Side-chain replacements in a minibinder for a halobacterial HTH domain protein

The target was an HTH domain protein from Halobacteria: MQPFTLTRVLCRTDLMRGQITLLKILYERDEPFNRTELAAKLRGEIHQNPERSLTGVLGAFGKRINETEEVPGNPGISAFIKRERIDGETHYILRSEAQKAVENVPVLMERFDEPWQSLLESGTRIEAVDLVPRVDEQSILSDS

The starting binder had 92 residues: MSREELAEEAYRLIDRLEEFGGHFDILIEFLFDFAENPNFGLEDALAFAREYEKVYRSISPELREAAREVLEEVAELIERIKRRLAEEEARR

Predicted starting complex, target first:
Amino acid sequence: MQPFTLTRVLCRTDLMRGQITLLKILYERDEPFNRTELAAKLRGEIHQNPERSLTGVLGAFGKRINETEEVPGNPGISAFIKRERIDGETHYILRSEAQKAVENVPVLMERFDEPWQSLLESGTRIEAVDLVPRVDEQSILSDS
Amino acid sequence: MSREELAEEAYRLIDRLEEFGGHFDILIEFLFDFAENPNFGLEDALAFAREYEKVYRSISPELREAAREVLEEVAELIERIKRRLAEEEARR
């Protein structure tokens, strides 16, 4: 799927902390995560944060993708995240198209640079009004 | 059924659900969590049942009919998981 379409997924509505956290973890690593490892990362970087199920975060993200008008075919999380079975265990890695889509959203990239403590203290979501694509993304739109 | 037998069923249903693309992602992720997470408990199974109902109501009648058999099997598996985990919790 084109990075431009995936950028629209990211910019459509408010991004919740679980979605931001998931994207940051997957964006920062170049190797697949198994479920136990990914779930631990979602919890272990935030002291005393209520447990957030990896299942719920992935499900909500899949729903966000399928609810985006420009996204054909209800692909769910597979538009952003590749699932691989390695030694009988499910692993997750961010697709290269999704890496580029994340890079096209400056406010999200700025949030990725913040320490985890700042994420907890500064409010946990990015409002849709602040989710503005990079100027380069506007040029891509004119080429269609 | 043992937890191992339930997990084997979960993997079989995941393969069948994937034939429908991303329509059933939340169910697939719950099935993976049950099969691969030893800490999957009764609260998680109750959440799974709630999400199943939401999905069932939200999909088109055409998709519901096309996936009828696999969705019925998922519903049955959820009930077996709930029963198994309730029994484990009562014995602790």
């Amino acid at each position: 799927m084109q990075p431009f379409t995936l950028t629209r997924v990211l910019c459509r509505t408010d991004l919740m902390r679980g979605q931001i956290t998931l994207l940051k973890i997957l964006y920062e690593r170049d190797e697949p995560f198994n479920r136990t490892e990914l779930a631990a990362k979602l919890r272990g970087e935030i002291h005393q944060n209520p447990e957030r199920s990896l299942t719920g975060v992935l499900g909500a993200f899949g729903k966000r993708i399928n609810e985006t008008e420009e996204v054909p075919g209800n692909p769910g999380i597979s538009a952003f995240i590749k699932r691989e079975r390695i030694d009988g265990e499910t692993h997750y890695i961010l697709r290269s198209e999704a890496q580029k889509a994340v890079e096209n959203v400056p406010v999200l990239m700025e949030r990725f640079d913040e320490p985890w403590q700042s994420l907890l203290e500064s409010g946990t979501r990015i409002e849709a009004v602040d989710l503005v694509p990079r100027v380069d993304e506007q040029s891509i739109l004119s080429d269609s | 059924m043992s937890r191992e037998e339930l997990a084997e069923e979960a993997y079989r249903l995941i393969d069948r659900l994937e034939e429908f693309g991303g329509h059933f992602d939340i169910l697939i992720e719950f099935l993976f969590d049950f099969a691969e997470n030893p800490n999957f408990g009764l609260e998680d199974a109750l959440a799974f049942a709630r999400e199943y109902e939401k999905v069932y109501r939200s999909i088109s009648p055409e998709l519901r009919e096309a996936a009828r058999e696999v969705l019925e099997e998922v519903a049955e598996l959820i009930e077996r998981i709930k029963r198994r985990l309730a029994e484990e919790e009562a014995r602790r």

The binder's second helix lay across target helix residues T55, L58 and G59. One end met the target's N66 and N74, while its acidic side chains reached the target's R35, R83, T90 and Y92. Every verdict on binding, like every structure, came from prediction and not from measurement.

Design 1 replaced D with L at position 25. In the binder's second helix, D25 had formed a salt bridge with target R83 and a hydrogen bond to the backbone of target I77. The design scored far below the starting binder. No reliable binding pose emerged, probably because leucine could supply neither polar interaction.

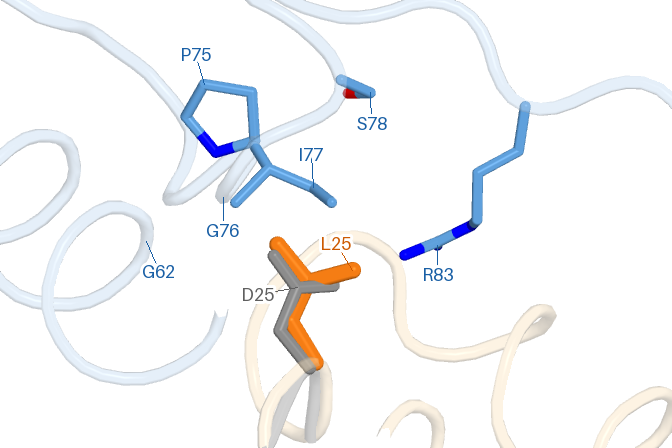
D to L at position 25, overlaid on the earlier pose, with the old side chain gray, the new one orange and target residues, including I77 and R83, blue. Only one of the repeated predictions is pictured each time, with dashes for its possible hydrogen bonds; a bond that most other predictions lack is treated as absent in the text.

Design 2 changed H to E at position 23, where the histidine had rested against N74 in a target loop. It scored about level with the starting binder, so H23 stayed. Glutamate kept the contact and added a hydrogen bond to N74, which perhaps only repaid the cost of displacing water.

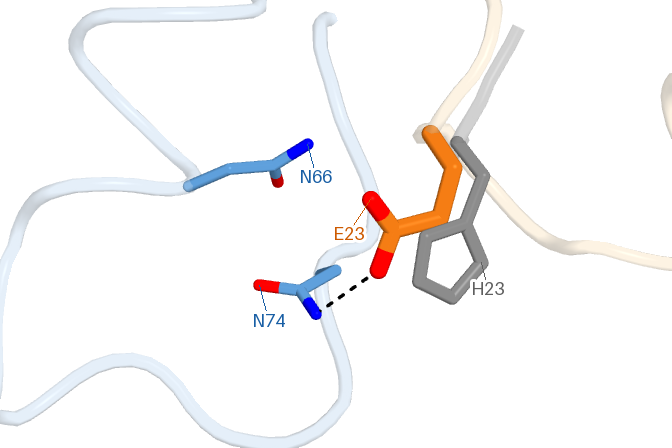
H to E at position 23, beside target N66 and N74.

Design 3 changed I to V at position 26, which had sat against target T55 and G59. This scored below the starting binder. Valine reached G59 but not T55, and binder G22 lost its backbone hydrogen bond to target N66. The shorter side chain apparently filled the space less well.

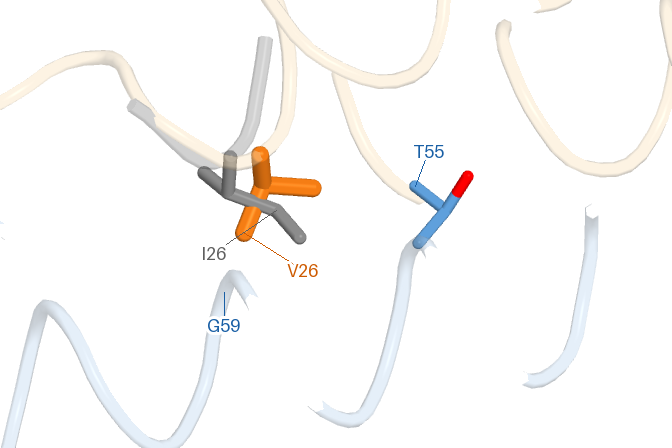
I to V at position 26, with target T55 and G59.

Design 4 changed E to L at position 29. The glutamate had formed salt bridges with target R35 and R83, hydrogen-bonded to Y92, and lain against T55, L58 and Y92. The score fell far below that of the starting binder. The complex could not be modelled with confidence, suggesting that the arginines needed an acidic partner.

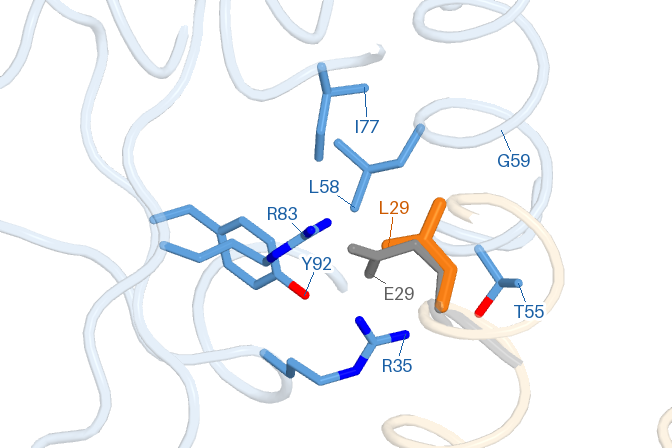
E to L at position 29, overlaid on the earlier pose among target R35, R83 and Y92.

Design 5 changed F to S at position 30, where the ring had leaned on target T55. It scored above the starting binder and became the best design so far. Serine only grazed T55, but binder D25 gained contact with target I77, and binder E36 with target R35. Removing the bulky ring may have let the helix settle more snugly.

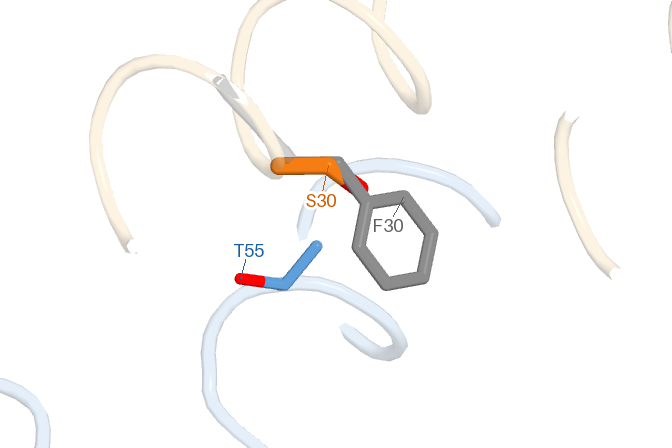
F to S at position 30, next to target T55.

Design 6 changed E to W at position 36. This glutamate had touched target R35, E89 and T90, hydrogen-bonding to both the side chain and backbone of T90. The result scored far below the best design so far, with no dependable pose. Tryptophan was probably too bulky, and could not accept hydrogen bonds as a carboxylate does.

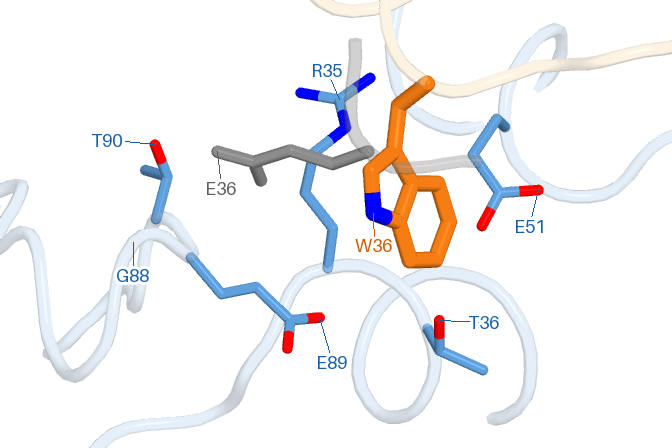
E to W at position 36, near target R35, E89 and T90.

Design 7 changed H to P at position 23, the neighbour of target N74. It came in far below the best design so far. Proline still touched N74, and binder E29 gained a backbone hydrogen bond with target T55. However, binder E18 and F32 lost their contacts with target R83, and binder G22 its bond to target N66. Proline's constrained backbone may have distorted the start of the helix.

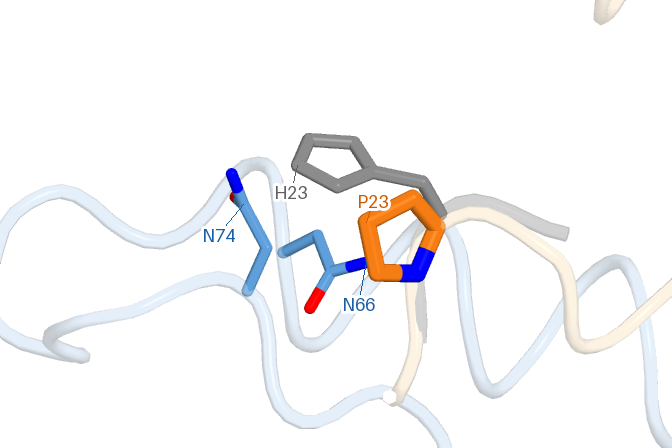
H to P at position 23, beside target N66 and N74.

Design 8 changed E to H at position 36, where glutamate had hydrogen-bonded to target T90 and touched R35 and E89. It scored far below the best design so far, and its placement on the target was uncertain. Since histidine is smaller than tryptophan, the missing carboxylate seemed a likelier shared cause than bulk alone.

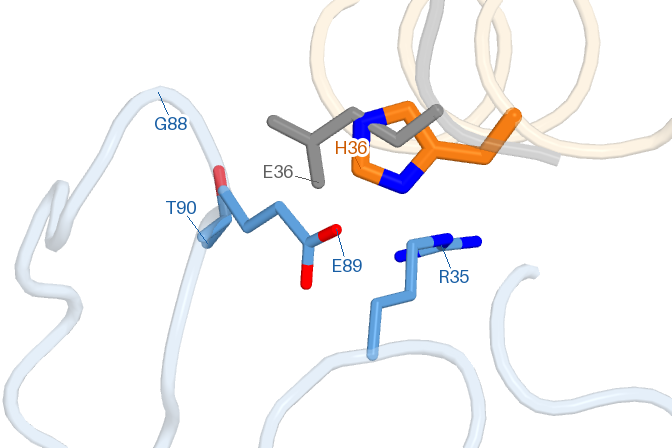
E to H at position 36, near target R35, E89 and T90.

Design 9 changed A to Y at position 47, in the binder's third helix, where alanine had made no lasting contact with the target. The score rose above the best design so far, and Y47 was carried forward with S30. Tyrosine lay against target R52, binder E43 gained a salt bridge to that arginine, and binder N37 met target E51. The ring probably helped by extending the interface to another helix.

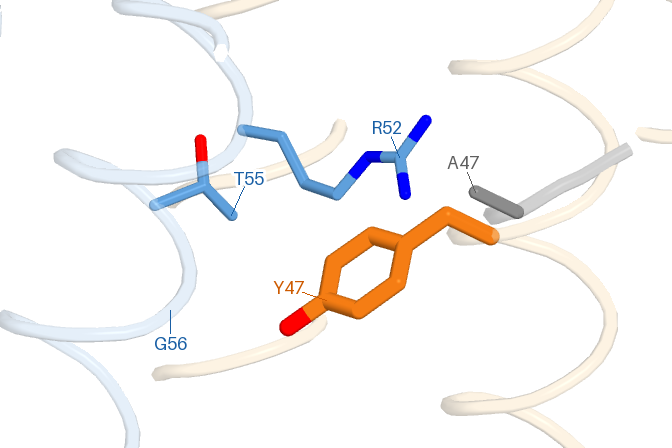
A to Y at position 47, with target R52, T55 and G56.

Design 10 changed I to T at position 26, where isoleucine had covered target T55 and G59. This landed far below the best design so far. Threonine hardly reached either residue. Together with valine, it suggested that shortening this side chain was costly, and adding polarity more so.

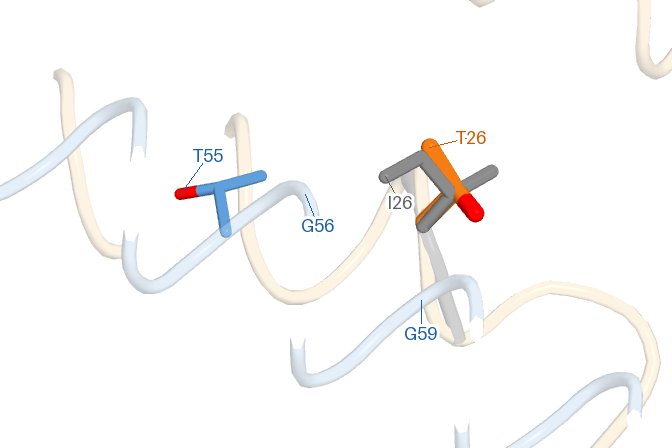
I to T at position 26, with target T55, G56 and G59.

Design 11 changed G to E at position 22. The glycine's backbone had hydrogen-bonded to target N66 and to the backbone of target N74. The design scored far below the best design so far and yielded no convincing pose. Such a close approach between backbones probably left no room for glutamate.

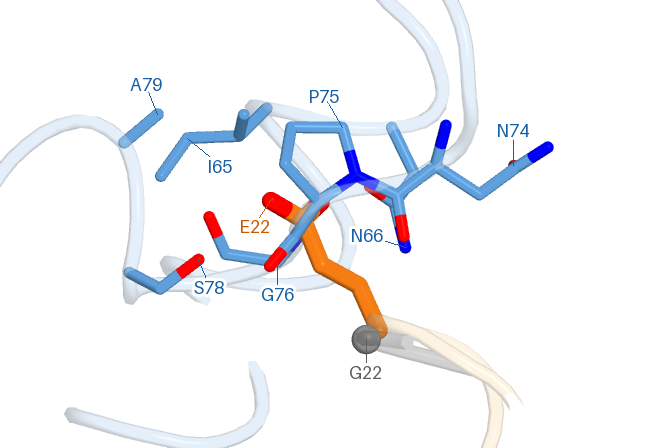
G to E at position 22, overlaid on the earlier pose near target N66, N74 and P75.

Design 12 changed E to F at position 29, the partner of target R35, R83 and Y92. Its score was far below that of the best design so far, and no trustworthy complex was predicted. Aromatic rings can stack against arginine, but here that apparently could not replace charge pairing and hydrogen bonding.

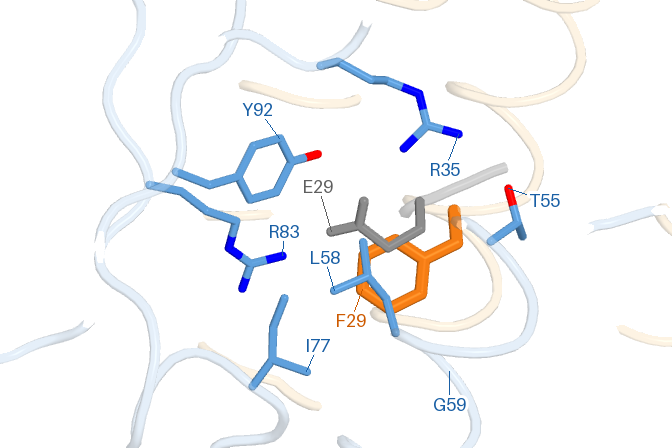
E to F at position 29, among target R35, R83 and Y92.

Design 13 changed E to L at position 43, where the third helix had formed a salt bridge with target R52. It scored far below the best design so far. Leucine made no stable target contact, although binder E29 gained a backbone hydrogen bond with target R35. A large hydrophobic group may have suited this polar spot poorly, so the lost bridge was not necessarily the cause.

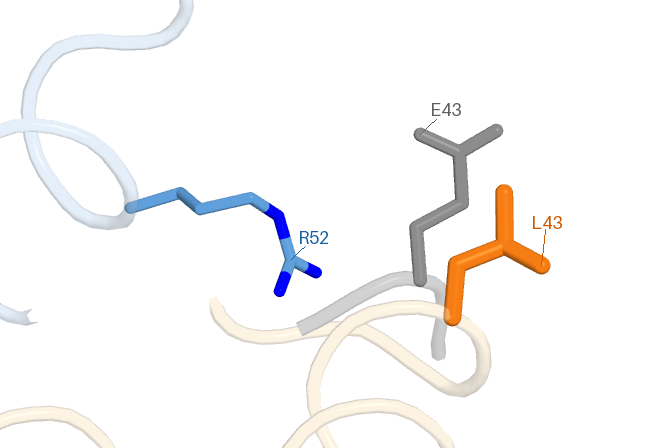
E to L at position 43, with target R52.

Design 14 changed E to W at position 29, where glutamate had linked target R35, R83 and Y92. The score dropped far below the best design so far, with the pose unresolved. Leucine, phenylalanine and tryptophan had now fared alike, pointing to a need for the carboxylate that hydrophobic bulk could not meet.

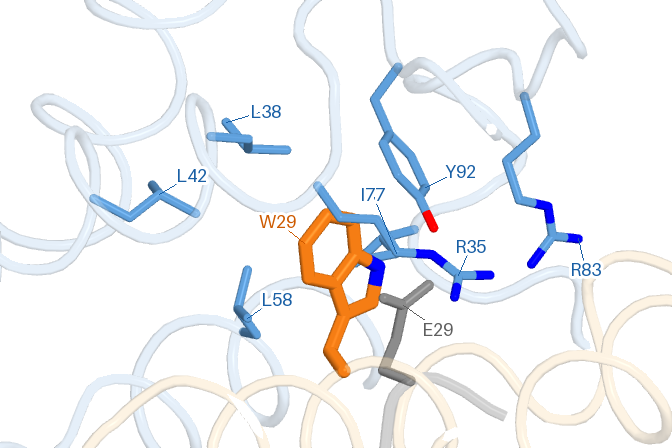
E to W at position 29, among target R35, L58, R83 and Y92.

Design 15 changed D to T at position 25. Aspartate had touched target G76 and I77, hydrogen-bonded to the I77 backbone and paired with R83. This replacement scored far below the best design so far. Threonine retained only the packing against I77, so a neutral hydroxyl seemed a poor substitute for the carboxylate.

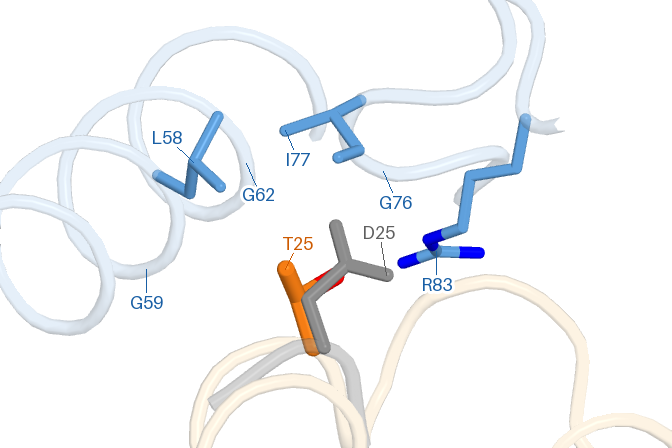
D to T at position 25, near target G76, I77 and R83.

Design 16 changed F to I at position 32, whose ring had contacted target R35, R83 and T90. It scored above the best design so far, and I32 joined S30 and Y47. Isoleucine still met R35 and T90 but no longer R83. A smaller side chain may have eased crowding, though the contacts alone did not explain the gain.

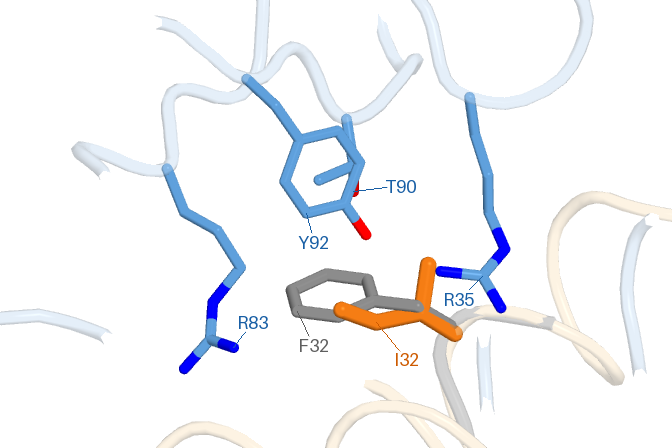
F to I at position 32, with target R35, R83 and T90.

Design 17 changed E to A at position 43, which by then engaged target R52 through packing, a salt bridge and a backbone hydrogen bond. It scored about the same as the best design so far, and E43 was retained. Alanine scarcely touched R52. The bridge therefore looked dispensable, and leucine's penalty more likely reflected leucine itself, although that design had lacked I32.

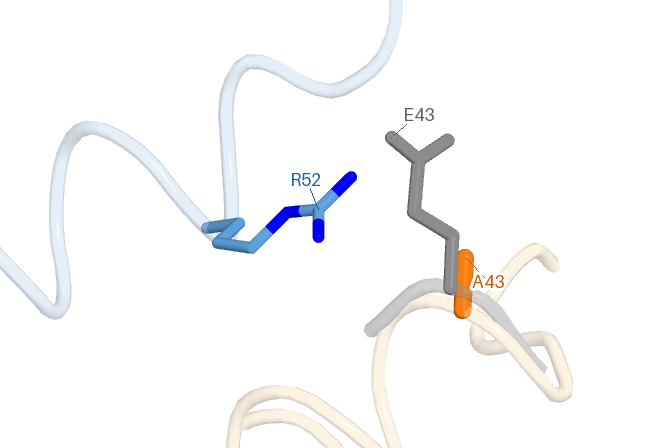
E to A at position 43, with target R52.

Design 18 changed H to V at position 23, where histidine still rested on target N74. It scored roughly even with the best design so far, which stayed unchanged. Valine only brushed target N66 and N74, and binder G22 lost its bond to N66. Binder D25 gave up packing against target I77 but regained a salt bridge with R83, so the changes may have offset one another.

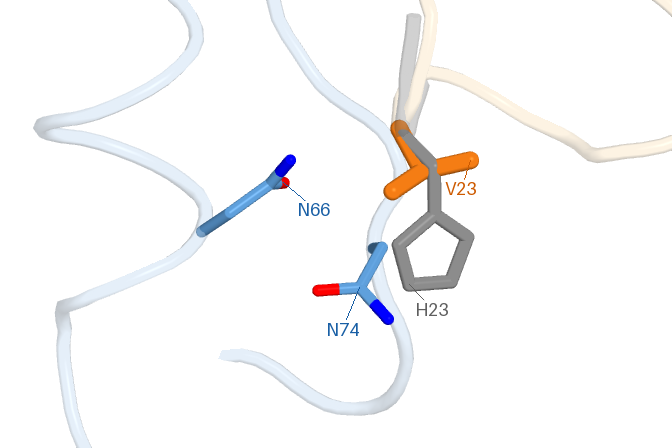
H to V at position 23, beside target N66 and N74.

The best overall was design 16, which combined F to S at position 30, A to Y at position 47 and F to I at position 32. It scored far above the starting binder, and its interface was predicted with confidence.

Its sequence was: MSREELAEEAYRLIDRLEEFGGHFDILIESLIDFAENPNFGLEDALYFAREYEKVYRSISPELREAAREVLEEVAELIERIKRRLAEEEARR

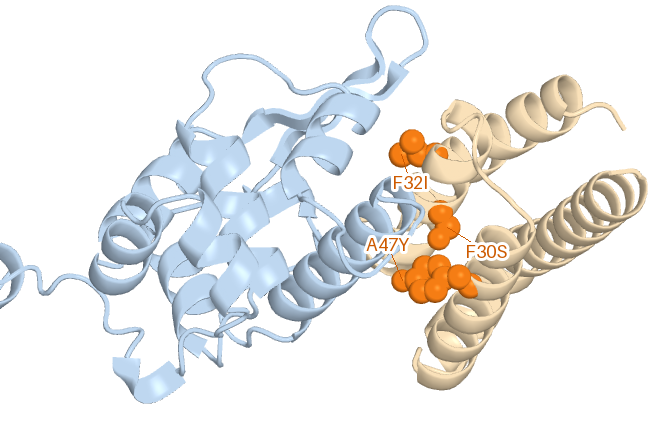
The final complex, with the target pale blue, the binder pale orange and the side chains that differ from the start as orange spheres.

Against this target, the predictions favored an acidic second helix on the binder: E29 between target R35, R83 and Y92, D25 at the backbone of target I77, and E36 at target T90. They also favored glycine at binder position 22 for a close backbone approach, and isoleucine at 26 to cover target T55 and G59. Around that core, they preferred a small serine at 30 and an aliphatic isoleucine at 32 to phenylalanine, and rewarded a tyrosine at 47 that reached target R52. Binder position 23 tolerated glutamate or valine, and 43 tolerated alanine. The changes to avoid, for predicted binding, were removing the carboxylates at 25, 29 or 36, shortening the side chain at 26, and placing glutamate at 22, proline at 23 or leucine at 43.